Substitutions in a minibinder against an actinomycete anti-sigma factor antagonist

The target was an anti-sigma factor antagonist from Actinomycetes, possibly a single domain of it, and the binder was a helical protein of 85 residues.

Target sequence: MSPLNIVTQNTSTGPVLQIVGDLDYFTAPELRESASELTLRTGQLLVMDLAGLEFCDSSGINALLGVRSVARAHSADTALAAVPANLLRILRIAGLDHVFTFLPHA

Starting binder: SPSESSKKRARLVLKTFLMIKEYEEETGEEVTEETFEELARRGLSEKELKLMKKVTGDDPNDFLFTAKFIFKGIPFSEYIALIQQ

A model of the two together, with the target as the first chain:
Amino acid sequence: MSPLNIVTQNTSTGPVLQIVGDLDYFTAPELRESASELTLRTGQLLVMDLAGLEFCDSSGINALLGVRSVARAHSADTALAAVPANLLRILRIAGLDHVFTFLPHA
Amino acid sequence: SPSESSKKRARLVLKTFLMIKEYEEETGEEVTEETFEELARRGLSEKELKLMKKVTGDDPNDFLFTAKFIFKGIPFSEYIALIQQ
Repeated sequence: MSPLNIVTQNTSTGPVLQIVGDLDYFTAPELRESASELTLRTGQLLVMDLAGLEFCDSSGINALLGVRSVARAHSADTALAAVPANLLRILRIAGLDHVFTFLPHA
Repeated sequence: SPSESSKKRARLVLKTFLMIKEYEEETGEEVTEETFEELARRGLSEKELKLMKKVTGDDPNDFLFTAKFIFKGIPFSEYIALIQQ
């Protein structure tokens, strides 16, 4: 039983990855694999929905950056939705708040 | 494109982490909240200290935490590339 669950949904503007549970060194490969399987088109927005995120360390943040790299390779944009307050503070302090669009909800 | 403010914060986080690593290598002791205040006062410029306080408010220990936290899982080369975009 994996402590991470990823649910993919397709919308008219692009895919949504619902990221639920623990995103860390051990589970980051699951997120990267899910992103690699997406069909992305130029101009789409890939939303990473963090409403169900329970834990995220810096390996988890690196995995989110990896998903961004996948989207950029297809000329698609990325957004983080429903980012937990503690994670958002870390991203802002670290100057990583410029690489993602932030949405209140997916 | 990335804002200049975000890039300044990222550069300061990287500088701070390198200062922490150098201290820990030279002394064999982990940087704590009390040690960090002195390390920052001695190693950072007046502008850098003002930026740190602006970002964290009255608790510079969030900056210490963030600096140590980020580089456990994000390689330097990847972080630097984001600063340079």

The site comprised target helical residues from S58 to R72 and from R89 to A94, together with loop residues C56, D57 and G95 to V99. It offered nonpolar side chains such as I90, I93 and L96 alongside charged ones such as R89 and D97. All structures and binding changes described here were predicted by computation, not observed experimentally. Each step altered the best design so far, called the template, and was compared with it.

Step 1 changed binder residues F to L at position 69 and P to Y at position 75. F69, in helix 4, lay against target D57, S58 and I90, with a backbone hydrogen bond to S58; loop residue P75 grazed target N62. The variant was predicted to bind far more weakly than the template. L69 kept the same neighbors without the bond, Y75 made no steady contact, and binder G73 lost its own bond to S58. This stretch probably sat less securely, through either substitution.

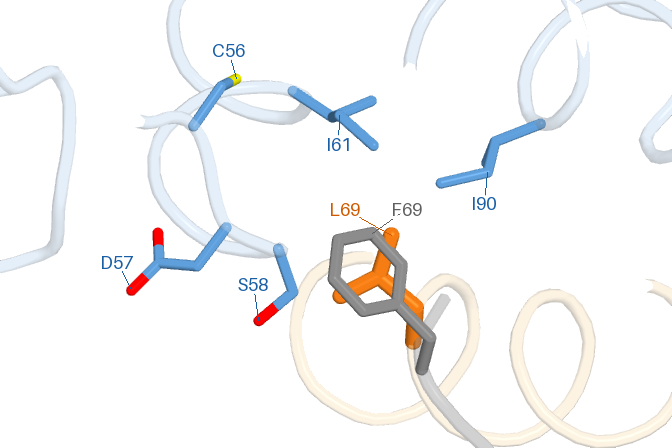
F to L at position 69 near target D57, S58 and I90, with the old side chain gray, the new one orange and target residues blue. Throughout, dashed lines are the polar contacts of just the one model drawn; only those that persist from model to model count as bonds in the text.

Step 2 introduced E to K at position 25 (helix 1) and G to E at position 43 (helix 2), neither in steady contact with the target. Predicted affinity was essentially flat, and the template stayed. Both new residues also lay off the interface, which probably explained their tolerance.

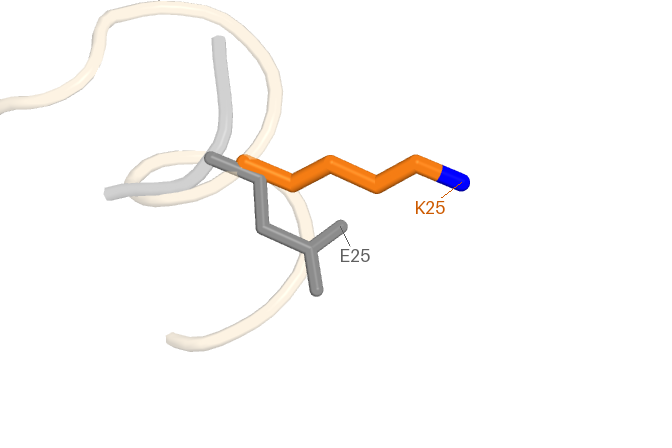
E to K at position 25, with no target residue close enough to draw.

Step 3 combined N to E at position 61 with Y to F at position 79. Binder N61, in helix 4, had no steady partner; Y79, in helix 5, touched target L96 and hydrogen-bonded to the A94 backbone. Under these substitutions, modelled binding was better, and both entered the template. F79 retained L96, E61 made no steady contact, and binder V13 gained A94. A purely nonpolar ring may have suited this patch, since a buried hydroxyl must repay the cost of shedding water, but neither substitution was tested alone.

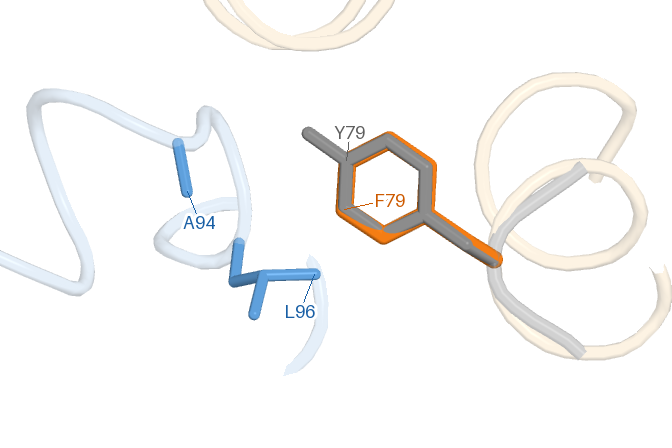
Y to F at position 79 beside target A94 and L96.

Step 4 altered helix 4 by T to V at position 66, which touched target I93 and A94, and F to L at position 69, which met D57, S58 and I90. The predicted grip was loosened, and the template was retained. V66 added I90, whereas L69 lost D57, and binder F65 and I70 came off I90. Leucine may have filled the ring's space poorly.

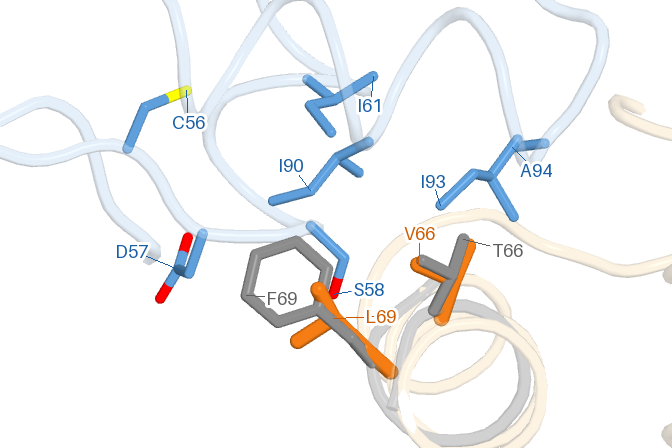
F to L at position 69 and T to V at position 66, with target D57, S58, I90, I93 and A94.

Step 5 placed R to W at position 9 and A to Y at position 10, in helix 1. R9 formed a salt bridge with target D97 and a hydrogen bond to the R92 backbone; A10 rested on G95. This binder was predicted to bind far more weakly and could not be placed reliably. Loss of the charge pair or crowding by the large rings could have been responsible.

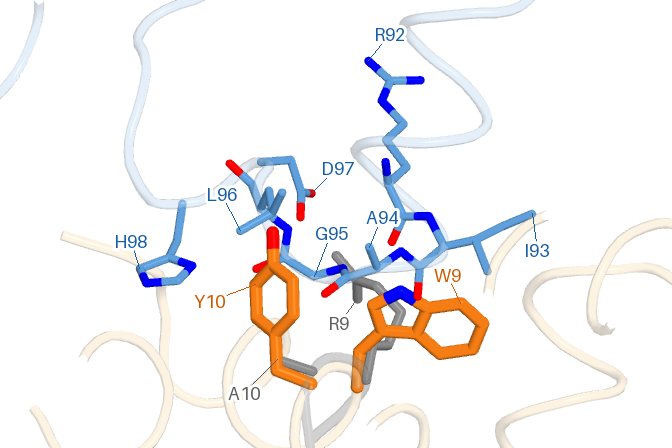
R to W at position 9 and A to Y at position 10, laid onto the earlier design's pose near target R92, G95 and D97.

Step 6 made F to Y at position 69, the ring against target D57, S58 and I90, and G to N at position 73, whose backbone bonded to S58. Computed affinity fell sharply. Yet Y69 added I61 and a hydrogen bond to the C56 backbone, and N73 bonded to S58 and S59. These contacts did not explain the loss, although burying a hydroxyl may have been costly.

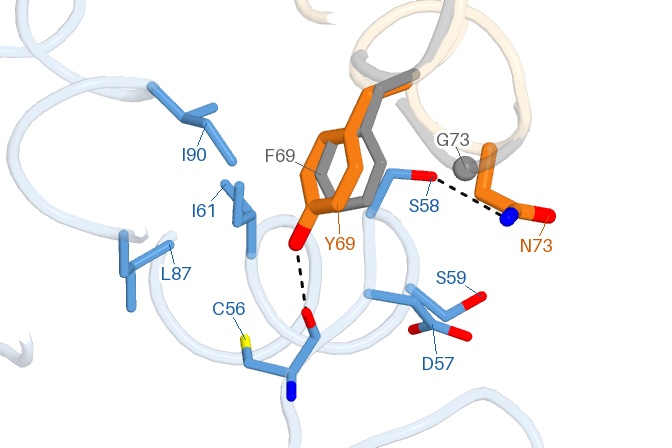
F to Y at position 69 and G to N at position 73, with target C56, D57, S58, S59, I61 and I90.

Step 7 paired D to E at position 62, a helix 4 residue salt-bridged to target R89, with G to N at position 73, beside S58. Predicted binding was about unaffected, and neither was kept. E62 preserved the bridge and reached I93, and N73 again bonded to S58 and S59, while some nonpolar contacts elsewhere lapsed. The tolerance of N73 here implicated Y69 in the preceding loss.

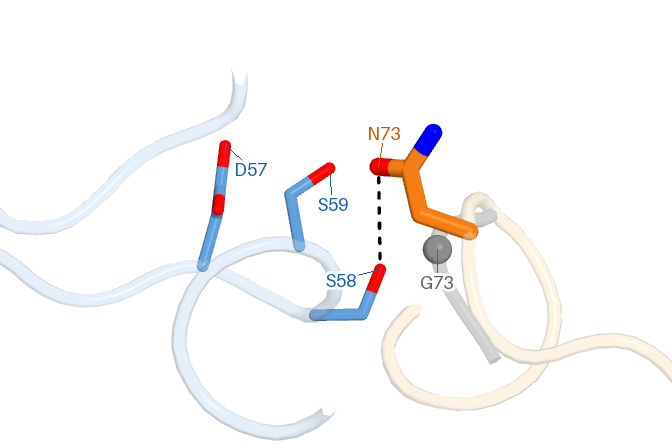
G to N at position 73 beside target D57, S58 and S59.

Step 8 altered helix 4 by F to Y at position 63, which lay on target I93, and K to V at position 72, which only brushed S58. The modelled grip was greatly loosened. Both positions kept their partners, but binder V13, F65 and T66 lost I93, I90 and A94, respectively. A hydroxyl in nonpolar surroundings, or valine's low helix propensity, may have disturbed the fit.

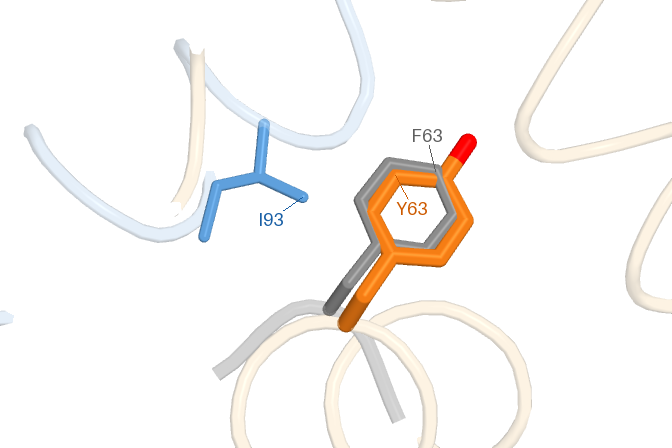
F to Y at position 63 beside target I93.

Step 9 evaluated D to E at position 62, the partner of target R89, with F to I at position 69, over D57, S58 and I90. The variant was predicted to bind far more weakly. E62 behaved as before, but I69 touched only S58 and lacked the backbone bond. Since E62 had been tolerated, the shorter, branched isoleucine was the likelier cause.

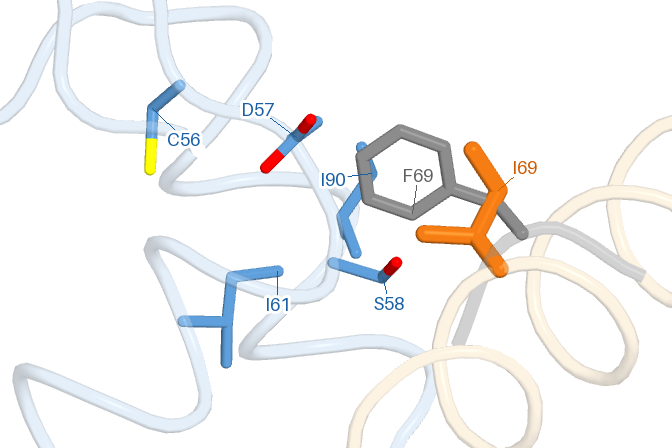
F to I at position 69 near target D57, S58 and I90.

Step 10 introduced V to N at position 55, in helix 3 against target I93, and K to M at position 72, at the fringe of S58. Predicted affinity went down. N55 kept I93 and bonded to its backbone, while M72 remained peripheral. An amide may have suited this nonpolar neighbor poorly, although losing the lysine could also have mattered.

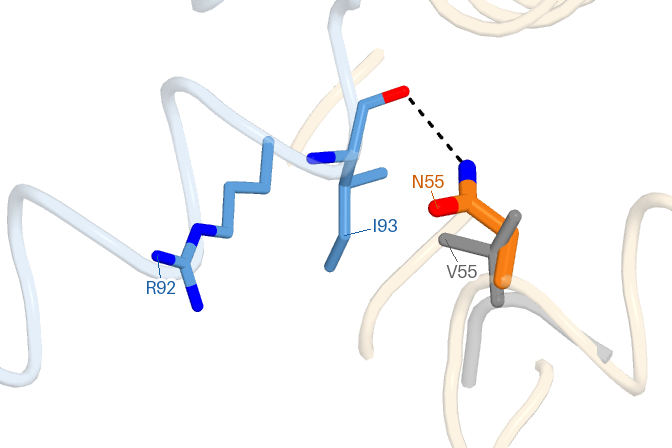
V to N at position 55 beside target R92 and I93.

Step 11 made R to E at position 9, which engaged target R92 and D97, and T to I at position 56, in helix 3 with a backbone bond to R89. Under this pair, computed binding was much worse, and no dependable binding arrangement emerged. Repulsion between E9 and D97 was plausible, though I56 could have contributed.

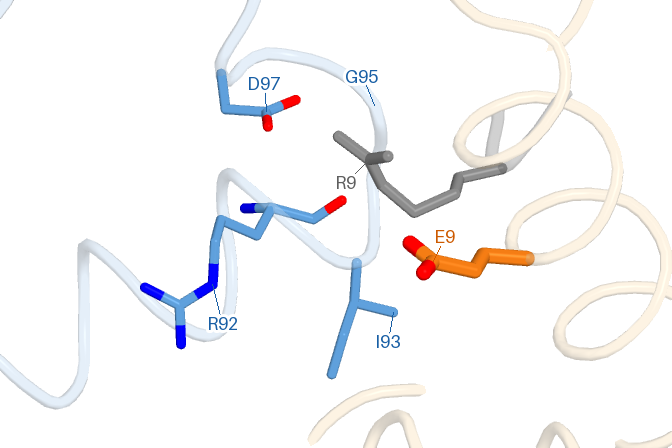
R to E at position 9 near target R92, I93, G95 and D97.

Step 12 altered the binder by A to G at position 10, on target G95, and T to V at position 66, on I93 and A94. Its predicted grip stayed much as it was, and the template stood. G10 made only glancing contact, V66 added I90, and binder S6 gained hydrogen bonds to G95 and H98. Small gains and losses may have cancelled, and the tolerance of V66 pointed to L69 as the liability in step 4.

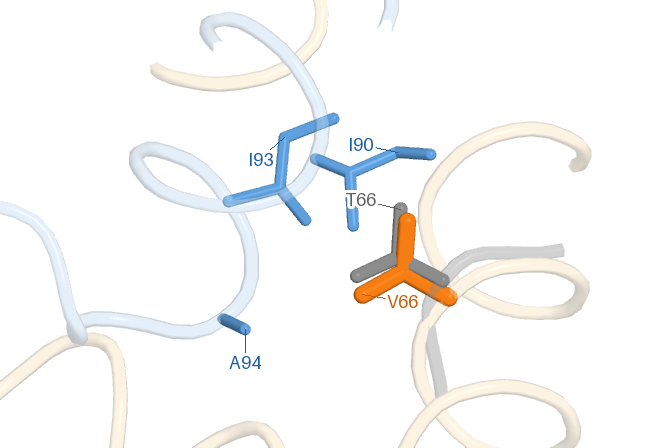
T to V at position 66 beside target I90, I93 and A94.

Step 13 evaluated F to G at position 65, in helix 4 against target I90, with F to W at position 69, against D57, S58 and I90. This binder was predicted to bind more weakly. W69 kept those partners and added I61, but G65 lost I90. Glycine may have destabilized the helix, or tryptophan may have been too large.

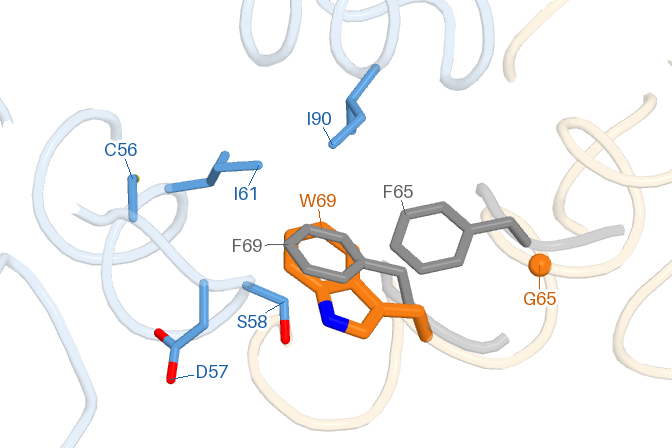
F to W at position 69 and F to G at position 65, with target D57, S58, I61 and I90.

Step 14 combined I to V at position 70, in helix 4 against target I90 and A94, with Q to Y at position 85, the terminal residue hydrogen-bonded to R68. Modelled affinity dropped steeply. The shorter V70 scarcely reached the target and Y85 had no steady partner, so looser packing and the lost bond were both plausible causes.

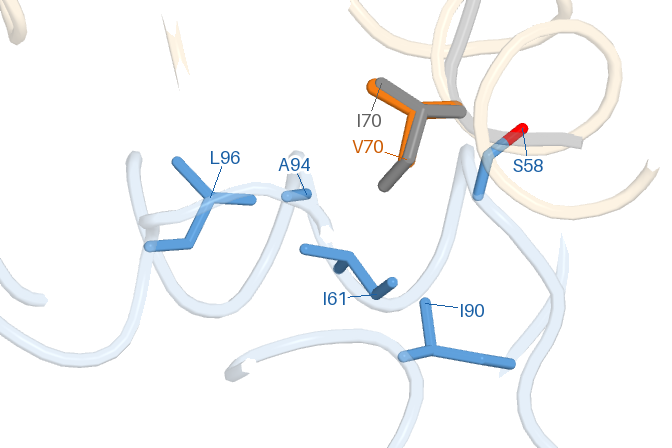
I to V at position 70 near target S58, I90 and A94.

Step 15 made R to K at position 9, the partner of target R92 and D97, and V to S at position 13, in helix 1 against I93 and A94. Predicted binding was far worse, and the binder's placement was uncertain. Lysine preserved the charge, so arginine's reach and hydrogen-bonding geometry may have mattered, as may the nonpolar contact of V13.

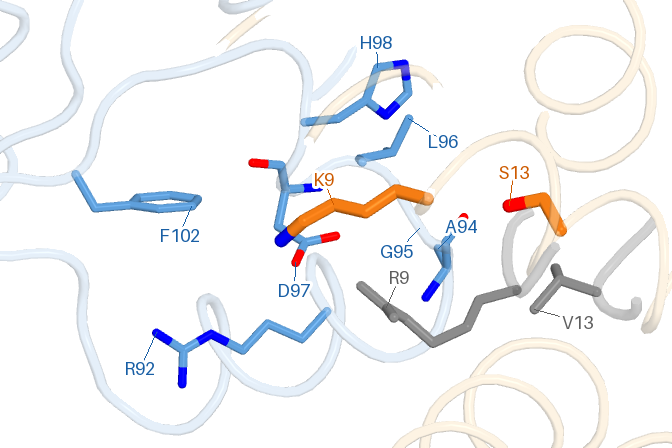
R to K at position 9 and V to S at position 13, laid onto the earlier design's pose near target R92, A94 and D97.

Step 16 altered the binder by V to A at position 55, against target I93, and D to E at position 62, bridged to R89. The predicted grip was tightened, and the variant became the template. A55 only skimmed R89 and I93, while E62 kept the bridge and, like binder T56, gained I93. E62 had brought no improvement with other partners, so alanine may have made room for it, but neither was isolated.

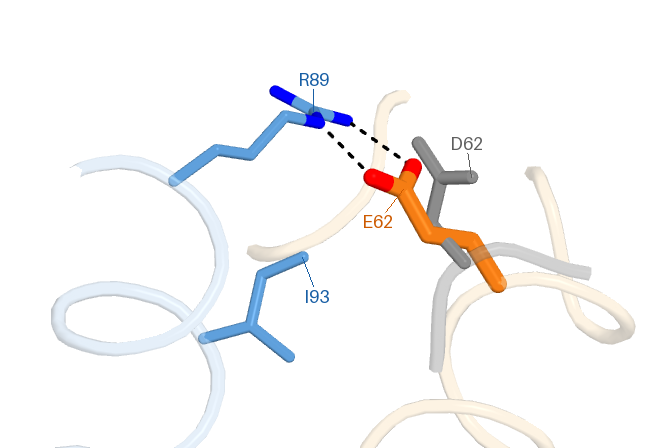
D to E at position 62 beside target R89 and I93.

The best design overall carried A55, E61, E62 and F79. It had a confidently modelled interface and was predicted to bind better than the starting binder.

Final binder: SPSESSKKRARLVLKTFLMIKEYEEETGEEVTEETFEELARRGLSEKELKLMKKATGDDPEEFLFTAKFIFKGIPFSEFIALIQQ

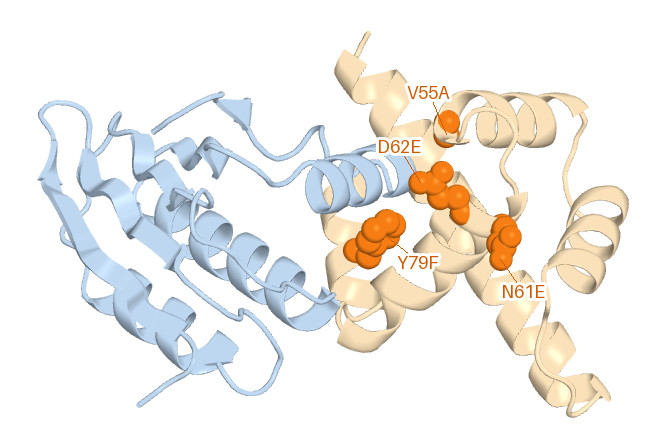
The whole final complex, with the target pale blue, the binder pale orange and side chains differing from the start as orange spheres.

The predictions favored a nonpolar center flanked by charge pairs, although paired substitutions left individual assignments tentative. On the binder, they favored arginine at position 9 for target D97 and the R92 backbone, an acid at 62 for R89, and phenylalanine at 69 against D57, S58 and I90; every variant replacing R9 or F69 fared worse. Binder V13, F63, I70 and either threonine or valine at 66 suited target I93 and A94, while F79 suited L96 and a small A55 accompanied E62 well. The predictions argued against bulk at positions 9 and 10, shortening I70, replacing K72 or Q85, and adding polar groups at 55, 63 or 69, even where these offered a new hydrogen bond.